# Nanobody design against a RelE/ParE family toxin

The surface covered by this nanobody is a stretch of β-sheet with its neighbouring loop and helical residues, where exposed hydrophobic side chains lie among charged ones. It belongs to a RelE/ParE family toxin from a Bacillota type II toxin-antitoxin system.

Target sequence: MNNSYNISLTKKAEKFIKKQNRDTQKRIIKAIIELPEGDVKKLKGMDEIYRLRVGDFRVLFEKNDKELMIIIVEIGNRGQIYK

Starting nanobody: EVQLVESGGGLVQAGGSLRLSCVASGIDVGLRLMAWYRQPPGNERDWVATIGGGIIKYADSVKGRFTVSRDNAKNTLYLQMNSLEPEDTATYYCWDVLREIWGQGTLVTVSS

Backbone model:
Amino acid sequence: MNNSYNISLTKKAEKFIKKQNRDTQKRIIKAIIELPEGDVKKLKGMDEIYRLRVGDFRVLFEKNDKELMIIIVEIGNRGQIYK
Amino acid sequence: EVQLVESGGGLVQAGGSLRLSCVASGIDVGLRLMAWYRQPPGNERDWVATIGGGIIKYADSVKGRFTVSRDNAKNTLYLQMNSLEPEDTATYYCWDVLREIWGQGTLVTVSS
């Protein structure tokens, strides 16, 4: 029933969002507000660490179900990083 | 180009210790969520430890024995492994969680 979480962002995550254009900011913020819903995957084996996909972006977050808290740890582009 | 290079693996007797290193280029390990995984022979990769974003977490099987750390000046991630057991035998990989980049791995063999 209750799926309301207190959502906070690290300063690094906030700074990343602020650098994006307005449409991208809206998309990322909307997806974050809807957490824990969305294209979410628990990272294999890791306790309490999850990844939310928003288009080409990935949002790494910690979710604590006992305290109903979500902390946005890192946001960045997915993509082929090997060069 | 982002690269992760693990080293420090080798043969060690049960009860012994090893420190693994992961030297990074193209990213700043101090700013990333990083992890260690291991792949026992013939098995899937298993999560070992995570560090970054103000968090440090360990798999239950290694808590109290392994310590993850980093040296930002050397752009290096470490895994200190104490009280090693034969079940710790595996290839150990470091991993940039956000970018999904793996290193080549370093083999740790623990003999009884």

Residues are numbered sequentially along each chain, without an antibody numbering scheme. All structures and binding effects here were computed and would need confirming by experiment.

## CDR1 and nearby hydrophobic positions

Trial 1 made the changes R32L/L33G/V97K. In CDR1, R32 had formed a salt bridge with target E74 while lying near the like charge of target K12, and L33 had rested on target L60 with a backbone hydrogen bond to E74. V97 in CDR3 had also touched L60. With these changes installed, the nanobody was predicted to be a far inferior binder. No reliable binding geometry emerged. Losing a salt bridge, stripping a hydrophobic side chain and putting a charge beside L60 could each have contributed.

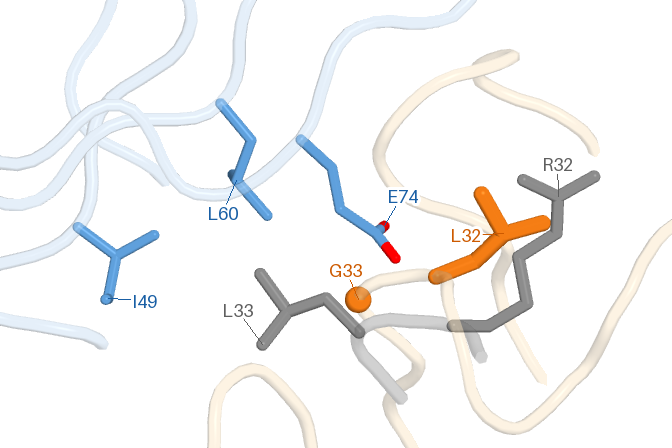
R32L and L33G beside target I49, L60 and E74, with old side chains in gray, new ones in orange and target residues in blue. Each close-up shows one of several predicted models, with close polar atoms joined by dashes; a bond that most other predictions lack is treated as absent in the text.

Trial 2 tested L31F/L33I/I55L. Binder L31 had made a backbone hydrogen bond to target K12, L33 had met target L60 and E74, and I55 in CDR2 had leaned on target I49. For this variant, modelled binding deteriorated sharply. The nanobody could not be placed with confidence, which suggested that keeping these positions hydrophobic was insufficient and shape mattered too.

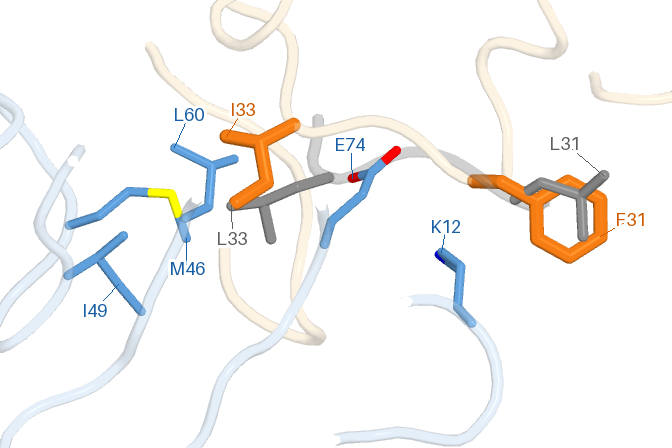
L33I and L31F with target K12, M46, I49, L60 and E74.

Trial 3 combined L33I/I55V/V97I, altering the binder residues that lay against target L60 and I49. Were these changes adopted, the target would be expected to be held much more weakly. Again the placement was uncertain. This trial shared L33I with the previous one, so a β-branched side chain may have fitted poorly there, but that change was never tested alone.

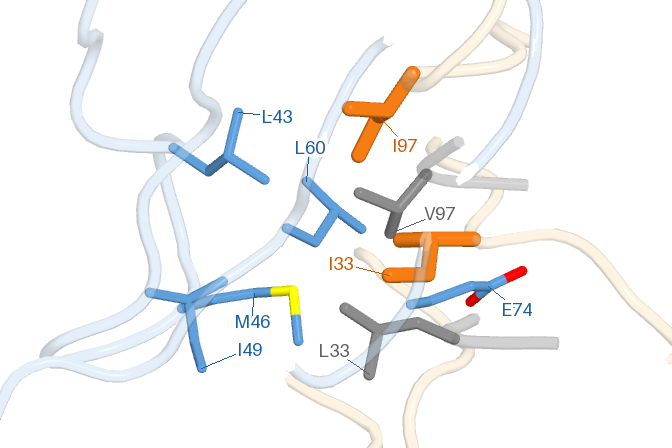
L33I and V97I with target L43, M46, I49, L60 and E74.

## CDR3 against the sheet and helix

Trial 4 introduced R99L, at a CDR3 position that had touched target I81. With it installed, the nanobody was predicted to be a roughly equivalent binder, and the starting sequence remained the best design so far. The leucine kept the I81 contact and made a backbone hydrogen bond to target R78. It probably supplied the same sort of nonpolar surface as the arginine's aliphatic stem.

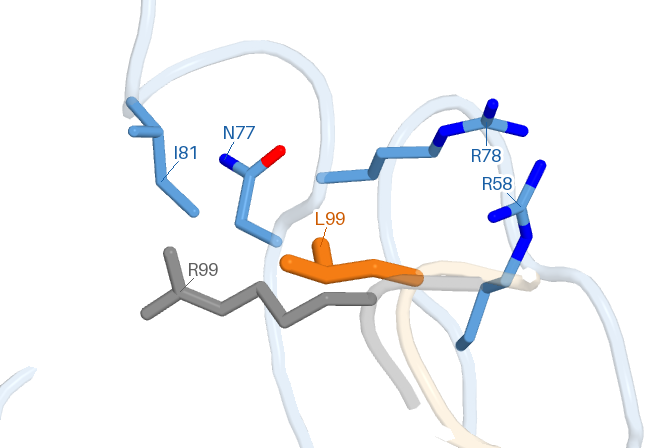
R99L with target R58, N77, R78 and I81.

Trial 5 made V97R/L98N. Binder V97 had contacted target L60, while L98 had lain across target R58, L60, E74 and G76. For this pair, computed binding fell steeply. No dependable complex was obtained; a plausible reason was the cost of burying charged and polar groups where hydrocarbon had been.

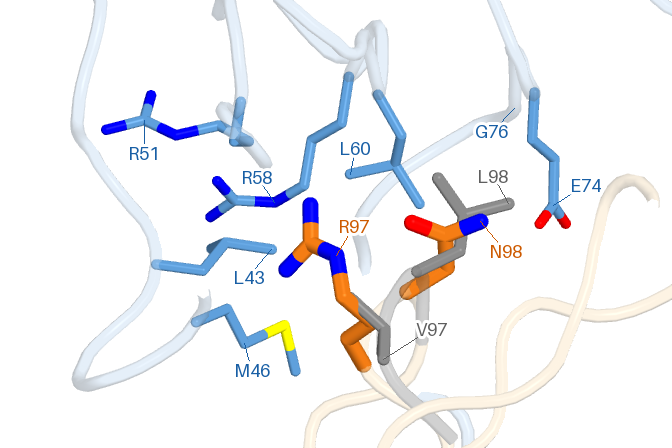
L98N and V97R laid onto the earlier design's pose, with target L43, M46, R51, R58, L60, E74 and G76.

## Contacts around target M46, L60 and K12

Trial 6 tested T50R in CDR2, where the threonine had only grazed target M46. Should this change be adopted, the prediction was that the target would be held more weakly. The variant had no well-defined placement. A long, charged arginine may have been hard to accommodate beside the methionine, despite the acidic target residues nearby.

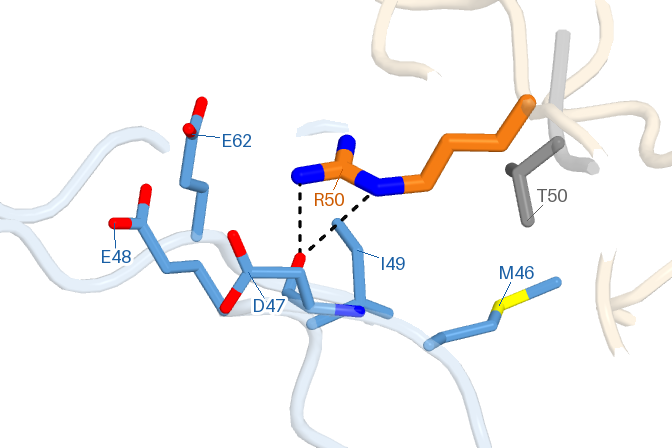
T50R with target M46, D47, E48, I49 and E62.

Trial 7 made the single change L98K, replacing the leucine that covered target R58, L60, E74 and G76. With lysine installed, the design was modelled as a much poorer binder. Its contacts could not be assigned reliably. Any attraction to E74 was probably outweighed by lost hydrophobic packing and a positive charge next to R58.

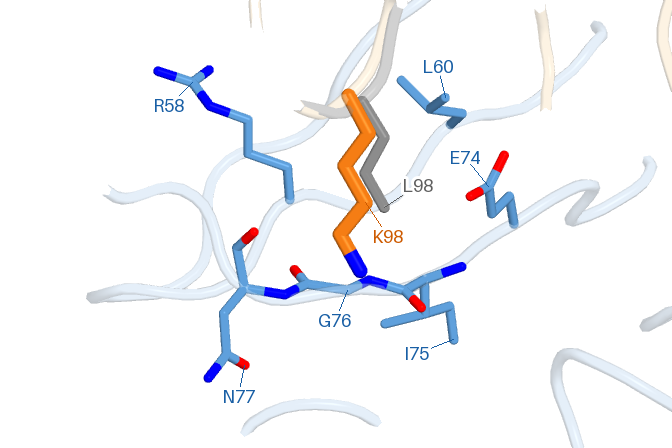
L98K laid onto the earlier design's pose, with target R58, L60, E74, I75, G76 and N77.

Trial 8 introduced L31M, at the CDR1 residue with a backbone hydrogen bond to target K12. For this variant, predicted binding stayed about the same, and the change was not kept. Methionine preserved the hydrogen bond and added packing against K12, which apparently counted for little.

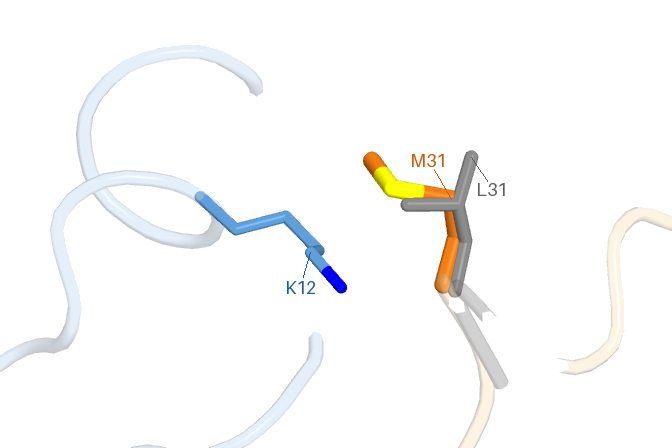
L31M beside target K12.

Trial 9 combined A35F/T50S/I55L. Binder A35 and T50 had each brushed target M46, and I55 had rested on target I49. Had these changes been adopted, the computed hold on the target would have been far weaker. No trustworthy arrangement was found. A phenyl ring in place of a methyl group may have crowded M46, though its effect could not be separated from the others.

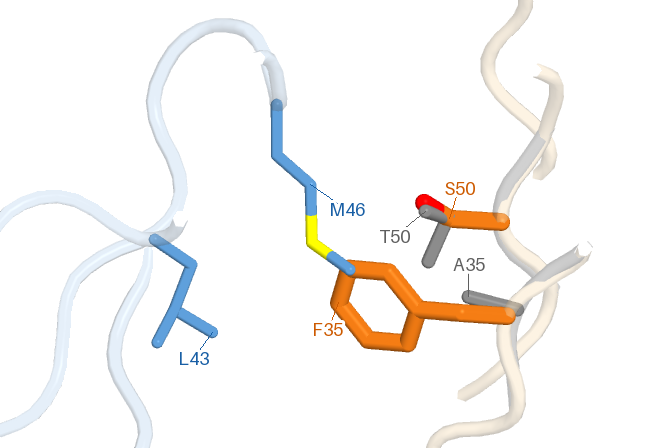
A35F and T50S laid onto the earlier design's pose, with target L43 and M46.

Trial 10, still built on the starting sequence, paired L31D/R99L. The old residues had provided the backbone hydrogen bond to target K12 and packing against target I81, respectively. With both changes installed, the nanobody was predicted to be a superior binder, and it became the best design so far. Both contacts persisted, and binder I55 also reached target V73. Since R99L alone had been neutral, the gain probably came from L31D or from the pairing. A negative charge would complement K12, although no salt bridge appeared between them in this model.

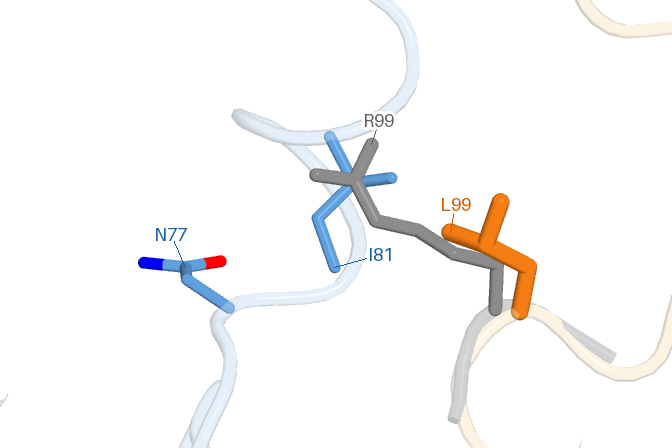
R99L with target N77 and I81.

Trial 11 added L33F to that design. The leucine had touched target L60 and made a backbone hydrogen bond to target E74. For this variant, modelled binding improved, and F33 was carried forward with D31 and L99. The ring spread over target M46, I49, L60 and V73, probably filling this hydrophobic patch better than leucine, while the E74 hydrogen bond disappeared.

The nanobody also shifted. Its D31 formed a salt bridge with target K12, and its E1 and V2 made backbone-to-backbone hydrogen bonds with target K83 and I81, respectively. In exchange, framework Y37 lost its hydrogen bond to target K44, and both Y37 and W47 came away from target M46.

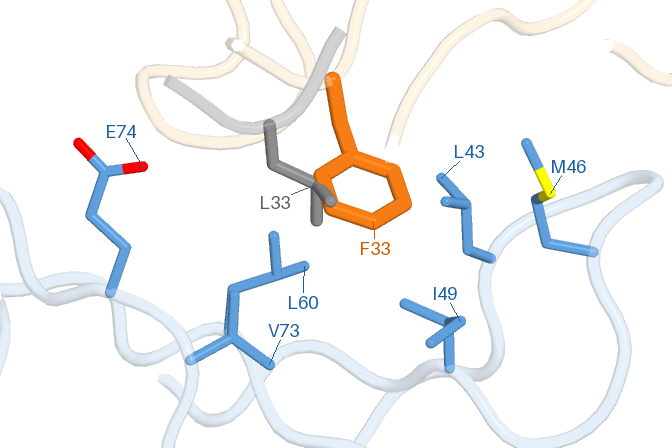
L33F with target L43, M46, I49, L60, V73 and E74.

## CDR3 along the target's E74 strand

Trial 12 tested L98I. In the best design so far, the leucine lay against target R58, E74, I75 and G76. Should isoleucine be adopted, the target was predicted to be held far more weakly. The new residue touched all of these plus target L60, and binder E100 gained a salt bridge with target R78. However, the backbone hydrogen bonds from binder E1 and V2 were lost, as was one between L99 and target R78. Branching close to the backbone may have repositioned CDR3; the local contacts alone did not explain so large a drop.

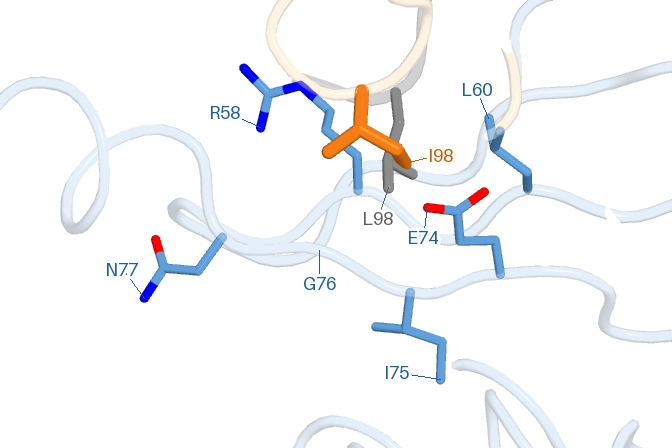
L98I with target R58, L60, E74, I75, G76 and N77.

Trial 13 made V97P/L98I. Binder V97 had contacted target L43 and L60, and L98 had covered target R58 and E74 through G76. With the pair installed, the nanobody was computed to be an inferior binder. Proline kept only the L60 contact, while isoleucine added L60 to the leucine's partners. Hydrogen bonds returned from binder F33 to target E74 and from Y37 to target K44, and framework E44 formed a salt bridge with K44. The binder's N-terminus, though, lost its contacts with target I81 and K83. The restored interactions apparently could not offset a less suitable CDR3 shape.

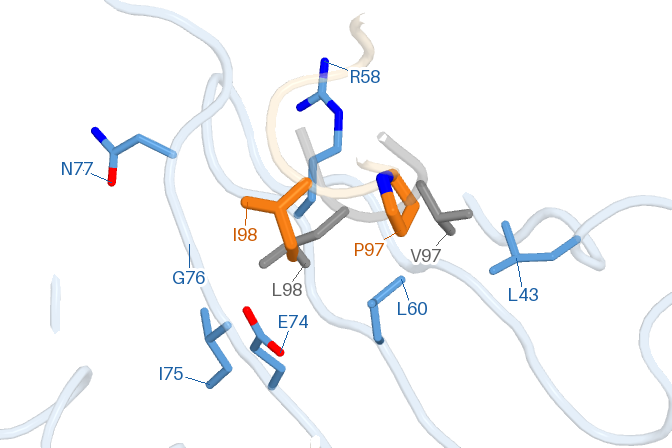
L98I and V97P with target L43, R58, L60, E74, I75, G76 and N77.

## CDR2 beside the target's M46 loop

Trial 14 introduced K57P, where the lysine had rested against target M46. For this variant, predicted binding deteriorated greatly. Proline touched target G45 and M46, and binder E100 met target R58, but the N-terminal contacts with target I81 and K83 again vanished. Proline lacks a backbone NH and restricts the chain, so it may have distorted this edge of CDR2.

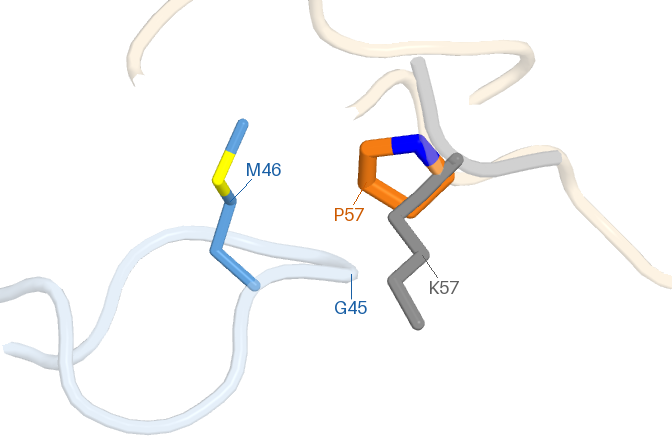
K57P with target G45 and M46.

Trial 15 combined R32F/I51V/K57G. Binder R32 had formed a salt bridge with target E74, I51 had made no consistent target contact, and K57 had touched target M46. Were these adopted, the expected hold on the target would be much weaker. The replacements made only glancing contact: F32 with E74, V51 with M46, and G57 with target G45 and M46. Binder E1, F33 and L98 also lost contacts with target K83, I49 and I75, respectively. The missing salt bridge and a more flexible CDR2 were both plausible causes.

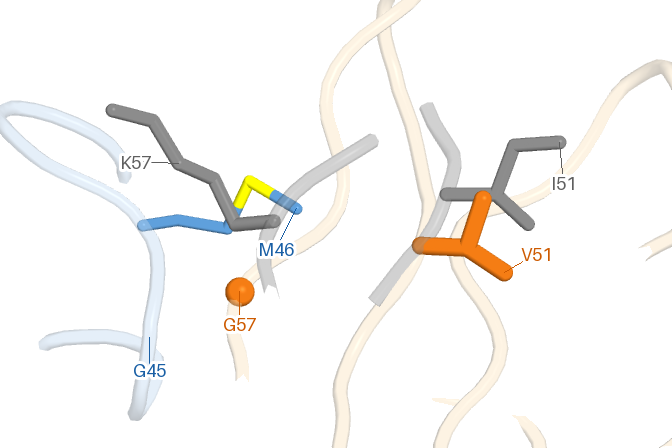
K57G and I51V with target G45 and M46.

## The flanks of CDR3 and CDR2

Trial 16 made I56L/V97W/I101Y. Binder I56 had no persistent target partner, V97 had touched target L43 and L60, and I101 had lain against target I81. With these changes installed, the nanobody was predicted to be a stronger binder, and all three were kept. Tryptophan stretched across target R58, V59, L60, E74, I75 and G76 and hydrogen-bonded to E74, whereas neither L56 nor Y101 engaged the target steadily.

The nanobody shifted again. D31 packed against target K12, and F33 and Y37 regained their hydrogen bonds to target E74 and K44. The N-terminal hydrogen bonds and the salt bridge from binder R32 were lost, so neither was indispensable. The indole's broad face and hydrogen-bond donor offered a plausible explanation, but no variant isolated it, and the gain belonged to the changes as a set.

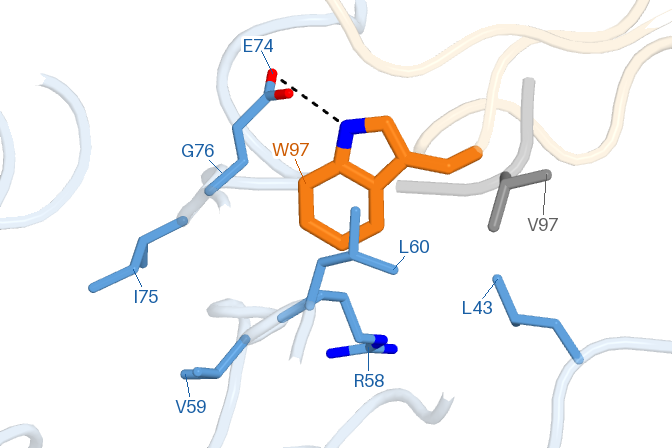
V97W with target L43, R58, V59, L60, E74, I75 and G76.

## The whole interface

The best design overall came from trial 16 and carried L31D/L33F/I56L/V97W/R99L/I101Y. It was predicted to bind far better than the starting nanobody, with a confidently modelled interface.

Final nanobody: EVQLVESGGGLVQAGGSLRLSCVASGIDVGDRFMAWYRQPPGNERDWVATIGGGILKYADSVKGRFTVSRDNAKNTLYLQMNSLEPEDTATYYCWDWLLEYWGQGTLVTVSS

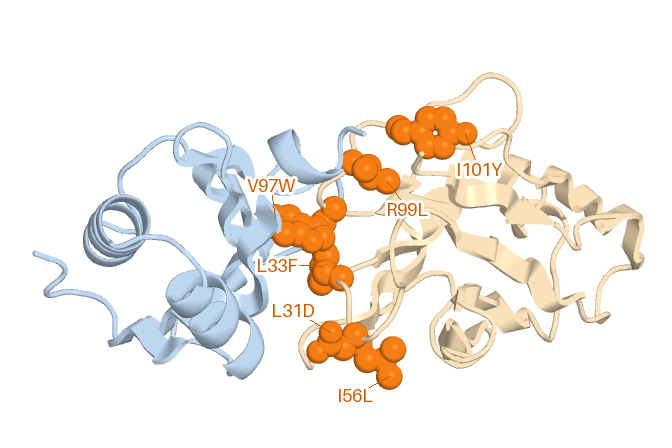
The whole final complex, with the target in pale blue, the binder in pale orange and side chains that differ from the start as orange spheres.

The predictions favored large hydrophobic side chains over the sheet around target L60. Phenylalanine at binder position 33 covered target L43, M46, I49 and L60, and the best design had tryptophan at 97 spanning the adjacent strands. Leucine was preferred at 98, where even isoleucine was costly. Binder Y37, W47, T50 and W95 surrounded target M46, while I55 covered target I49 and V73, and L99 met target I81.

Around this core, the favored design had complementary charges: binder D31, E44 and E100 faced target K12, K44 and R78, and binder K57 faced target E62. The predictions argued directly against lysine or isoleucine at binder position 98, arginine at 50 and proline at 57. Glycine or isoleucine at 33, a positive charge at 97, a hydrophobic residue at 32 and a bulky one at 35 also looked unfavorable, though each was tested only alongside other changes.